# Shaping a minibinder for a CBM6 domain-containing protein

The target is a CBM6 domain-containing protein from Rubritalea profundi, possibly just one domain of it. Its binding site combines a largely hydrophobic strand, available for backbone pairing, with nearby aromatic side chains and loops.

Target sequence: MTIKDPGYIETGAWADSGLAGYKGGKSRFSGKGGRAMFASPLNKAGEYTVYIYRVAHPSNDARQGIVINNGGGSESLVVDMRTGPSGWVELESYAFKGTKKEGVVVKPGSGISPARCSALMFVLATPER

Starting minibinder, 73 residues: QKEYEVYVNQFIGKGFSFSKFKKELEEDLKKIFGDNVELIPAPGDYPPSFINDAKKNKVLAFPFPLKKFKKDQ

The two are predicted to dock like this:
């Protein structure tokens, strides 16, 4: 009996990259037209700051597409995955309802350069008592 | 004092170590939020059988609900 991966779906051609991903993982990439869809790991409503782990490389898309599907709709942005250091890139803060219908999509921006993904991080500040 | 909850989607594969992952994530969180950051283990850390099955099947990205860290204000 095998584990399902209910939190991650790919369309198009994706492969493990020779470039290291976040701590103990590999990164994955798609050279053309692919999408990687990460279901939200969140279990309660709130405003979360989203980070994407950049595995920087000169061949990456300089305007990689990111779609945040949150409870209020979807928000699109681009991230430069080509230049700058590898590491966590702070996106924006988004209101999530905390359901598995929400999530993040990684896709190519130009359709020419590869999209690359590794890890996502979501951070919620909790109220003090 | 401020408290945070952190959730991570991470690809896992051969050689994945939760203890190494948690240590390095804590170091990264200190870079983002300042030195007085400590990850507190969440109740119900993933059992070894789930991790072994994920590694065997090259399971990609799954939630890792690292509960809260405190930061002095």

At the start, the binder's first strand pairs with target Leu120, Phe122, Leu124 and Thr126, while its first helix lies against target Tyr22, Lys23 and Trp88. Every binding verdict here, like every structure, is computed rather than measured. Each mutant carries swaps in the binder and is compared with the template, the best design so far.

Mutant 1. Y4W/F16V is expected to be a much weaker binder, so the template stays. Binder Tyr4, on the first strand, rests against target Val123 and Ala125, and binder loop residue Phe16 covers target Gly24. The mutant cannot be placed reliably, leaving it unclear whether the larger ring or the smaller loop residue is responsible.

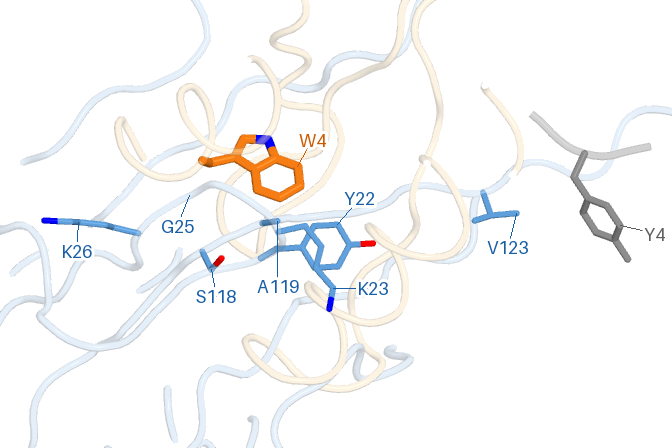
Y4W overlaid on the template's pose, with the old side chain gray, the new one orange and target residues, including Tyr22 and Val123, blue. Throughout, dashed lines are the polar contacts of just the one model drawn; the text counts only contacts that most of the models share.

Mutant 2. With E5D/F11L, a much weaker binder is expected. In the template's first strand, Glu5 forms a salt bridge with target Lys44, and Phe11 nestles among target Tyr8, Arg28, Phe38, Cys117 and Ser118. Shortening the acid and removing the ring could disturb both spots, but no dependable pose shows this.

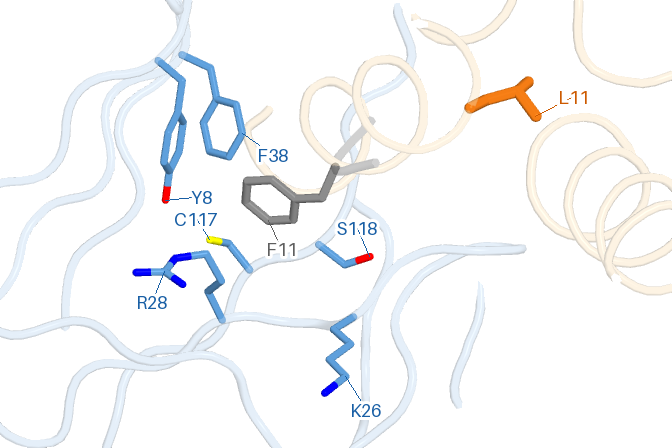
F11L overlaid on the template's pose, with target Tyr8, Arg28 and Phe38.

Mutant 3. E5L/N9I is expected to be a stronger binder and becomes the template. Binder Leu5 gives up the salt bridge but keeps its backbone pairing. Binder Ile9 loses asparagine's hydrogen bond to target Ala39, yet extends its side-chain contact from target Pro41 to Phe38, Leu120 and Phe122, a greasy patch that plausibly prefers a hydrocarbon. Binder Phe11 and Gly13 also gain backbone bonds to target Lys26 and Gly24. Neither swap can be credited alone.

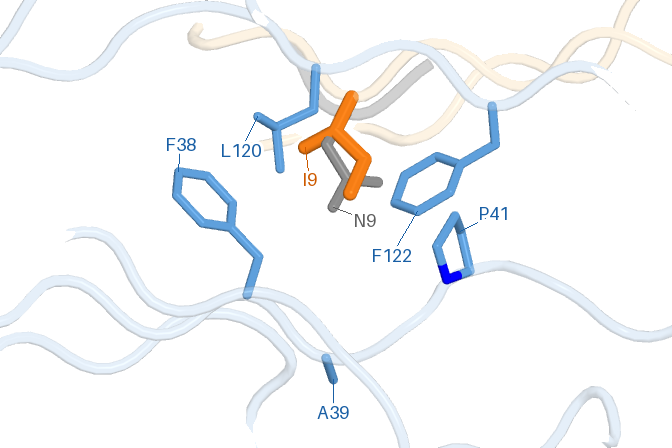
N9I beside target Phe38, Pro41, Leu120 and Phe122.

Mutant 4. The pair I9L/D53F is expected to give a much weaker binder. Binder Leu9 keeps isoleucine's partners and adds target Pro6. In a binder loop, Asp53 touches target Tyr8 near the like-charged Glu10, whereas Phe53 meets target Asp5. Binder Gln10 and Asn57 lose their hydrogen bonds to target Tyr22 and Lys26, so the cost may be indirect.

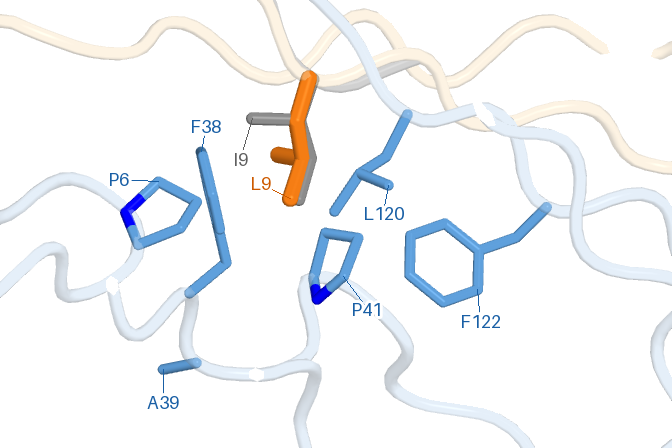
I9L among target Pro6, Phe38, Pro41 and Phe122.

Mutant 5. Y4S/F11E should, by prediction, be a much weaker binder. Binder Ser4 trades tyrosine's broad contact for a hydrogen bond to the backbone of target Leu124. Binder Glu11 forms a salt bridge with target Arg28, but leaves the target's Tyr8 and Phe38 rings and sits near its Glu10. The new polar bonds apparently cannot replace the lost packing.

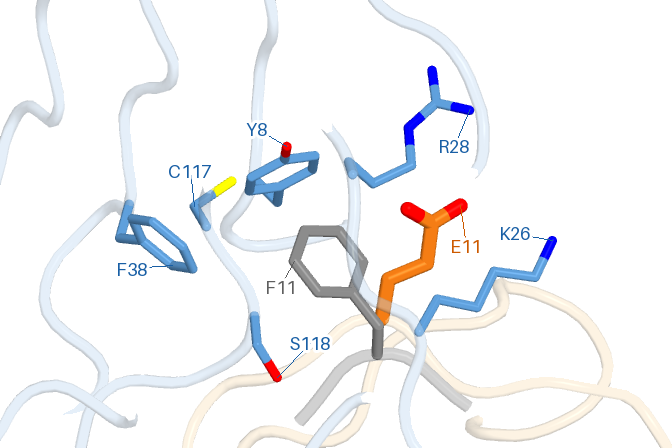
F11E with target Tyr8, Lys26, Arg28 and Phe38.

Mutant 6. For V8L/L25I, the expectation is a much weaker binder. The template's strand residue Val8 leans on target Met121, and its helix residue Leu25 on target Tyr22. Both swaps preserve hydrophobicity, which suggests that shape matters, though the mutant's position is too uncertain to interpret.

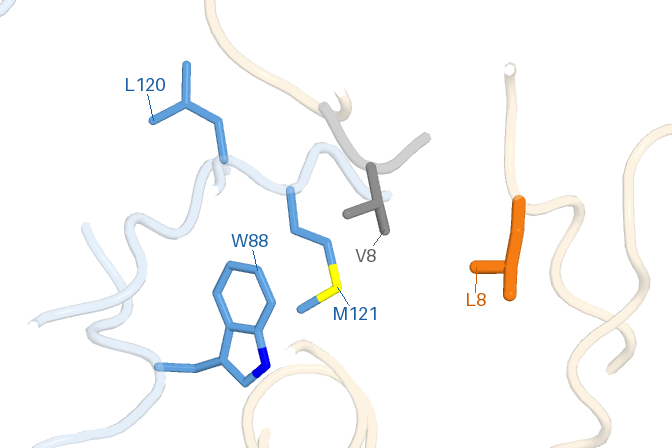
V8L overlaid on the template's pose, near target Trp88, Leu120 and Met121.

Mutant 7. F11R/K55A is expected to be a much weaker binder. Binder Arg11 reaches target Asp16 for a salt bridge, but abandons the aromatic contacts and puts a positive charge beside target Arg28. The binder shifts, and its Gly13 and Asn57 lose hydrogen bonds. Binder loop position 55 has no lasting target contact before or after.

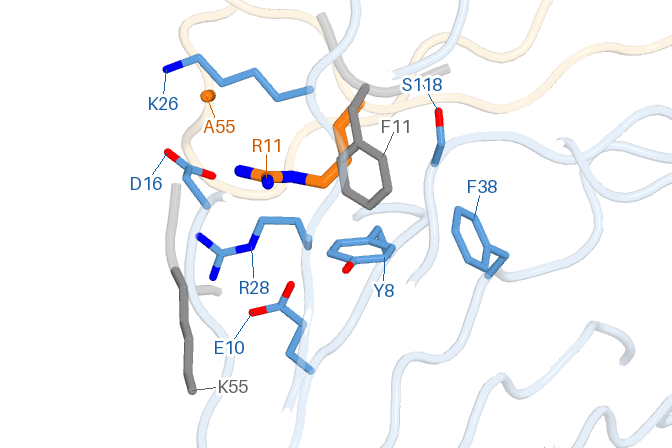
F11R/K55A with target Tyr8, Glu10, Asp16 and Arg28.

Mutant 8. Swapping in V8L/L25R yields what is expected to be a much weaker binder. Binder Leu8 may crowd target Met121, and Arg25 puts a charge where leucine meets target Tyr22, but no trustworthy pose emerges. Since position 25 changes here and in mutant 6, V8L alone cannot be blamed.

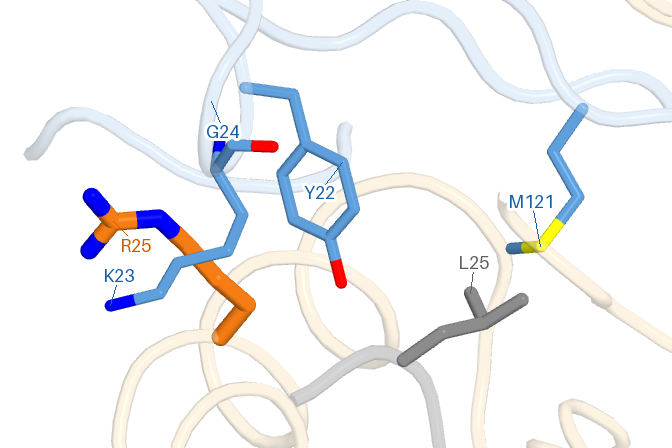
L25R overlaid on the template's pose, near target Tyr22, Lys23 and Met121.

Mutant 9. With F11W/G13S, the design is expected to be a much weaker binder. Tryptophan may be too bulky for the space binder Phe11 fills, and serine may restrict the loop where binder Gly13 bonds to target Gly24. Without a reliable placement, both ideas remain guesses.

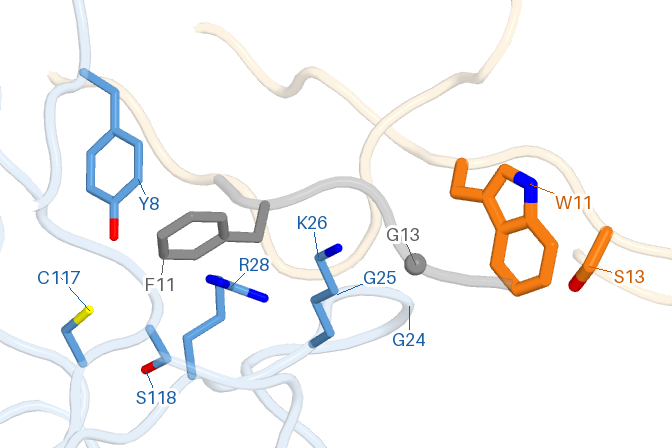
F11W/G13S overlaid on the template's pose, with target Tyr8, Gly24, Lys26 and Arg28.

Mutant 10. L5I/D28R comes out as a much weaker binder in the prediction. Binder Leu5 pairs with target Leu124 through its backbone, while Asp28, on the binder helix, hydrogen-bonds to target Tyr22 and Trp88. Arginine's side chain cannot accept hydrogen bonds as aspartate does, a possible cause, although the new contacts are unresolved.

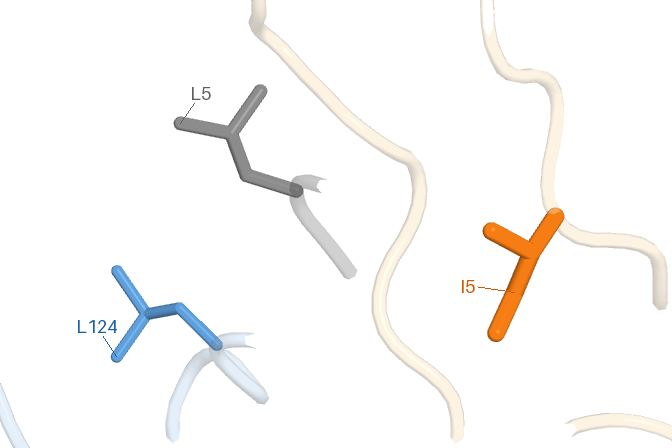
L5I overlaid on the template's pose, beside target Leu124.

Mutant 11. From I40E/P63K, a stronger binder is expected, and both swaps join the template. On the binder's third strand, Lys63 hydrogen-bonds to target Asn43, where proline has no regular partner. Lysine's reach and amino group plausibly suit this polar spot. Binder Leu5 also settles against target Leu124. Binder loop position 40 makes no persistent contact either way, but could contribute indirectly.

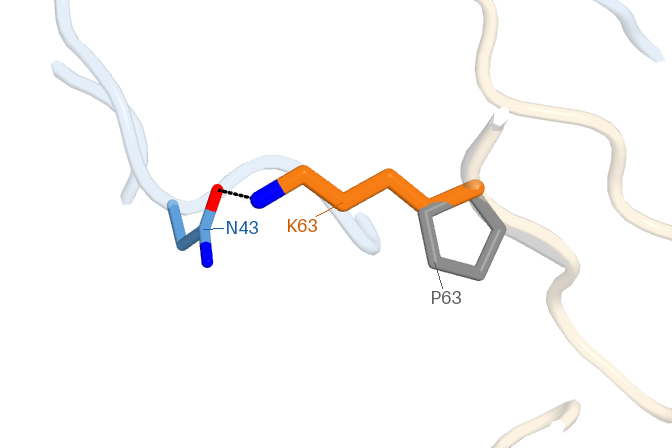
P63K beside target Asn43.

Mutant 12. Y7A/F33L is expected to be a weaker binder than the new template. Binder Tyr7, midway along the first strand, lies against target Pro41, Leu42, Tyr48 and Phe122 and bonds to Asn43; alanine only grazes target Phe122 and Val123. On the binder helix, Leu33 loses phenylalanine's contact with target Val123. The binder adopts a different pose, perhaps for lack of these anchors.

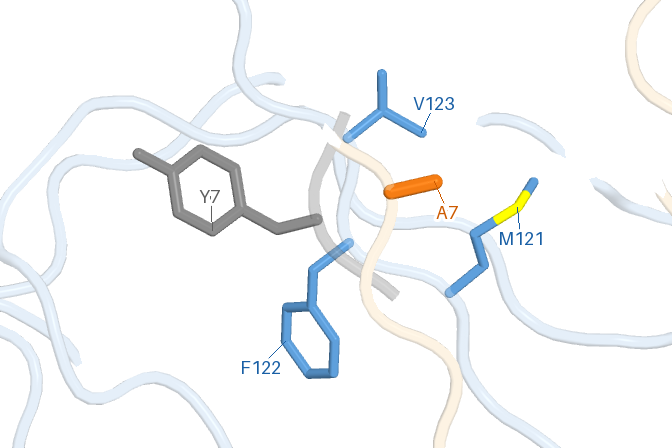
Y7A near target Met121, Phe122 and Val123, with the template overlaid on the mutant's pose.

Mutant 13. For Q10L/G13S, a weaker binder is expected. Binder strand residue Gln10 hydrogen-bonds to the backbone of target Tyr22 and Lys23, which leucine's side chain cannot do; it rests on target Tyr22 and Trp88 instead. Binder Ser13 bonds to target Ser118 rather than Gly24. The pose shifts and the binder's strand loses some packing, which may outweigh the gains.

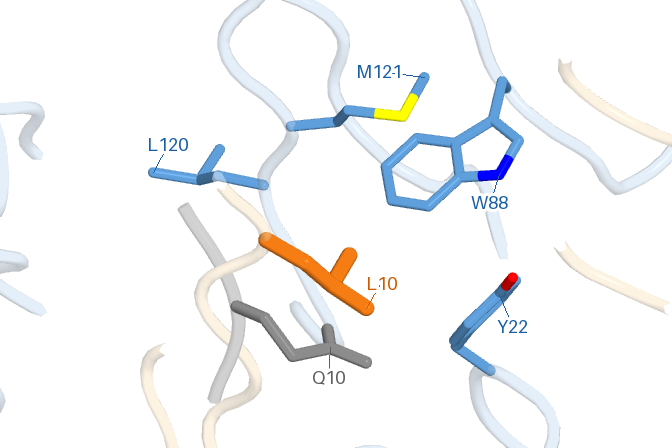
Q10L near target Tyr22 and Trp88, with the template overlaid on the mutant's pose.

Mutant 14. The Y7F/F11L design is expected to be a much weaker binder. Both strand residues leave their former partners: binder Phe7 now touches target Val123, and binder Leu11 target Tyr22. Binder Gln10 also loses its hold on Tyr22. Removing a hydroxyl and a ring together seems to unsettle this stretch of strand.

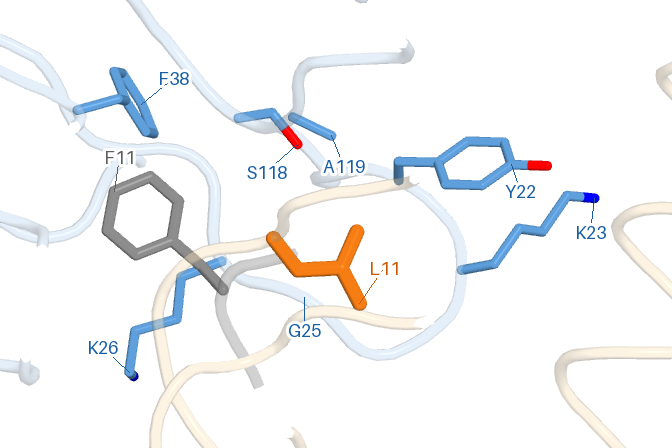
F11L with target Tyr22, Lys26, Phe38 and Ser118.

Mutant 15. E24S/I51V is expected to make a weaker binder. On the binder helix, Ser24 still touches target Lys23 but cannot keep glutamate's salt bridge. In a binder loop, the shorter Val51 loses isoleucine's contact with target Gly7. Either loss could matter, despite a new bond from binder Ser24's backbone to target Tyr22.

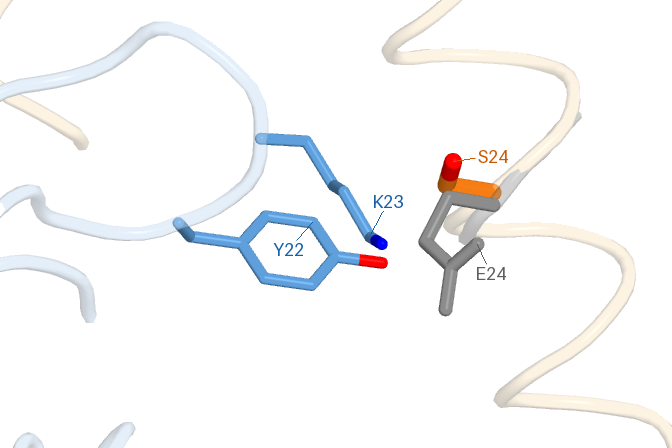
E24S beside target Tyr22 and Lys23.

Mutant 16. With Y4L/V6A, the expected result is a weaker binder. Between them, binder Tyr4 and Val6 cover target Met121, Val123, Leu124 and Ala125. Their smaller replacements merely brush that strand, probably leaving its hydrophobic surface less buried.

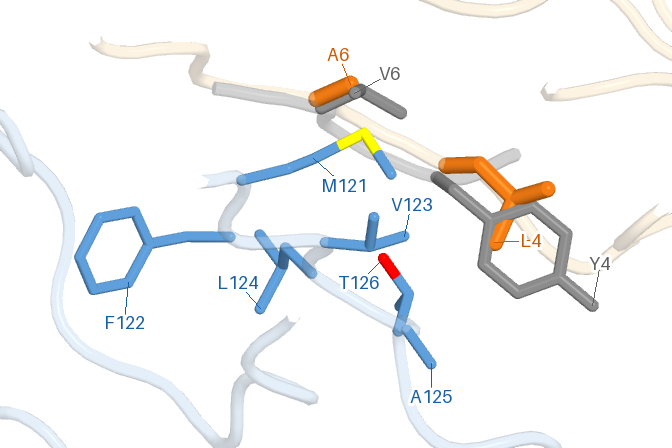
Y4L/V6A along target Met121 through Thr126.

The best design is mutant 11, which carries E5L/N9I/I40E/P63K and is expected to be a much stronger binder than the start, with a confidently predicted interface.

Final sequence: QKEYLVYVIQFIGKGFSFSKFKKELEEDLKKIFGDNVELEPAPGDYPPSFINDAKKNKVLAFKFPLKKFKKDQ

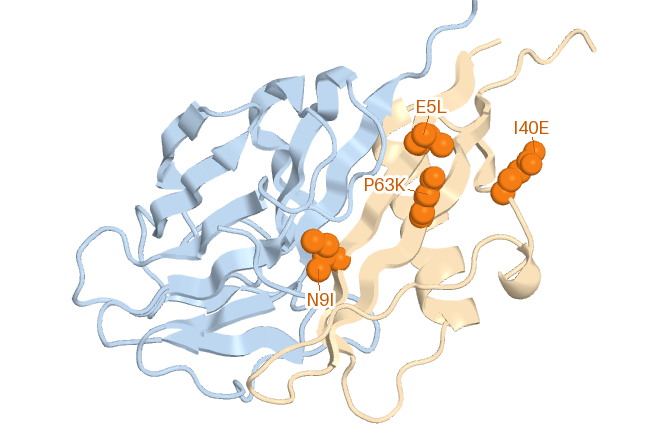
The final complex, with the target pale blue, the binder pale orange and side chains that differ from the start as orange spheres.

The predictions favor a binder strand that pairs with the target from Leu120 to Thr126 and covers the surrounding hydrophobic surface. On the binder, that means tyrosines at 4 and 7, compact valines at 6 and 8, Leu5 together with Ile9, and phenylalanine at 11. Polar binder residues complete the fit: Gln10 for the target's loop backbone, acidic Glu24 for its Lys23, Asp28 for its Tyr22 and Trp88, and Lys63, introduced alongside Glu40, for its Asn43.

Because the swaps come in pairs, advice on any single position is an inference. Still, every mutant replacing binder Phe11, whether with something smaller, larger or charged, is expected to be much weaker. The predictions also argue against trimming the strand's hydrophobic side chains, replacing Gly13, removing the helix's contacting acids, or assuming that similar hydrophobic residues are interchangeable at positions 8, 9 and 25.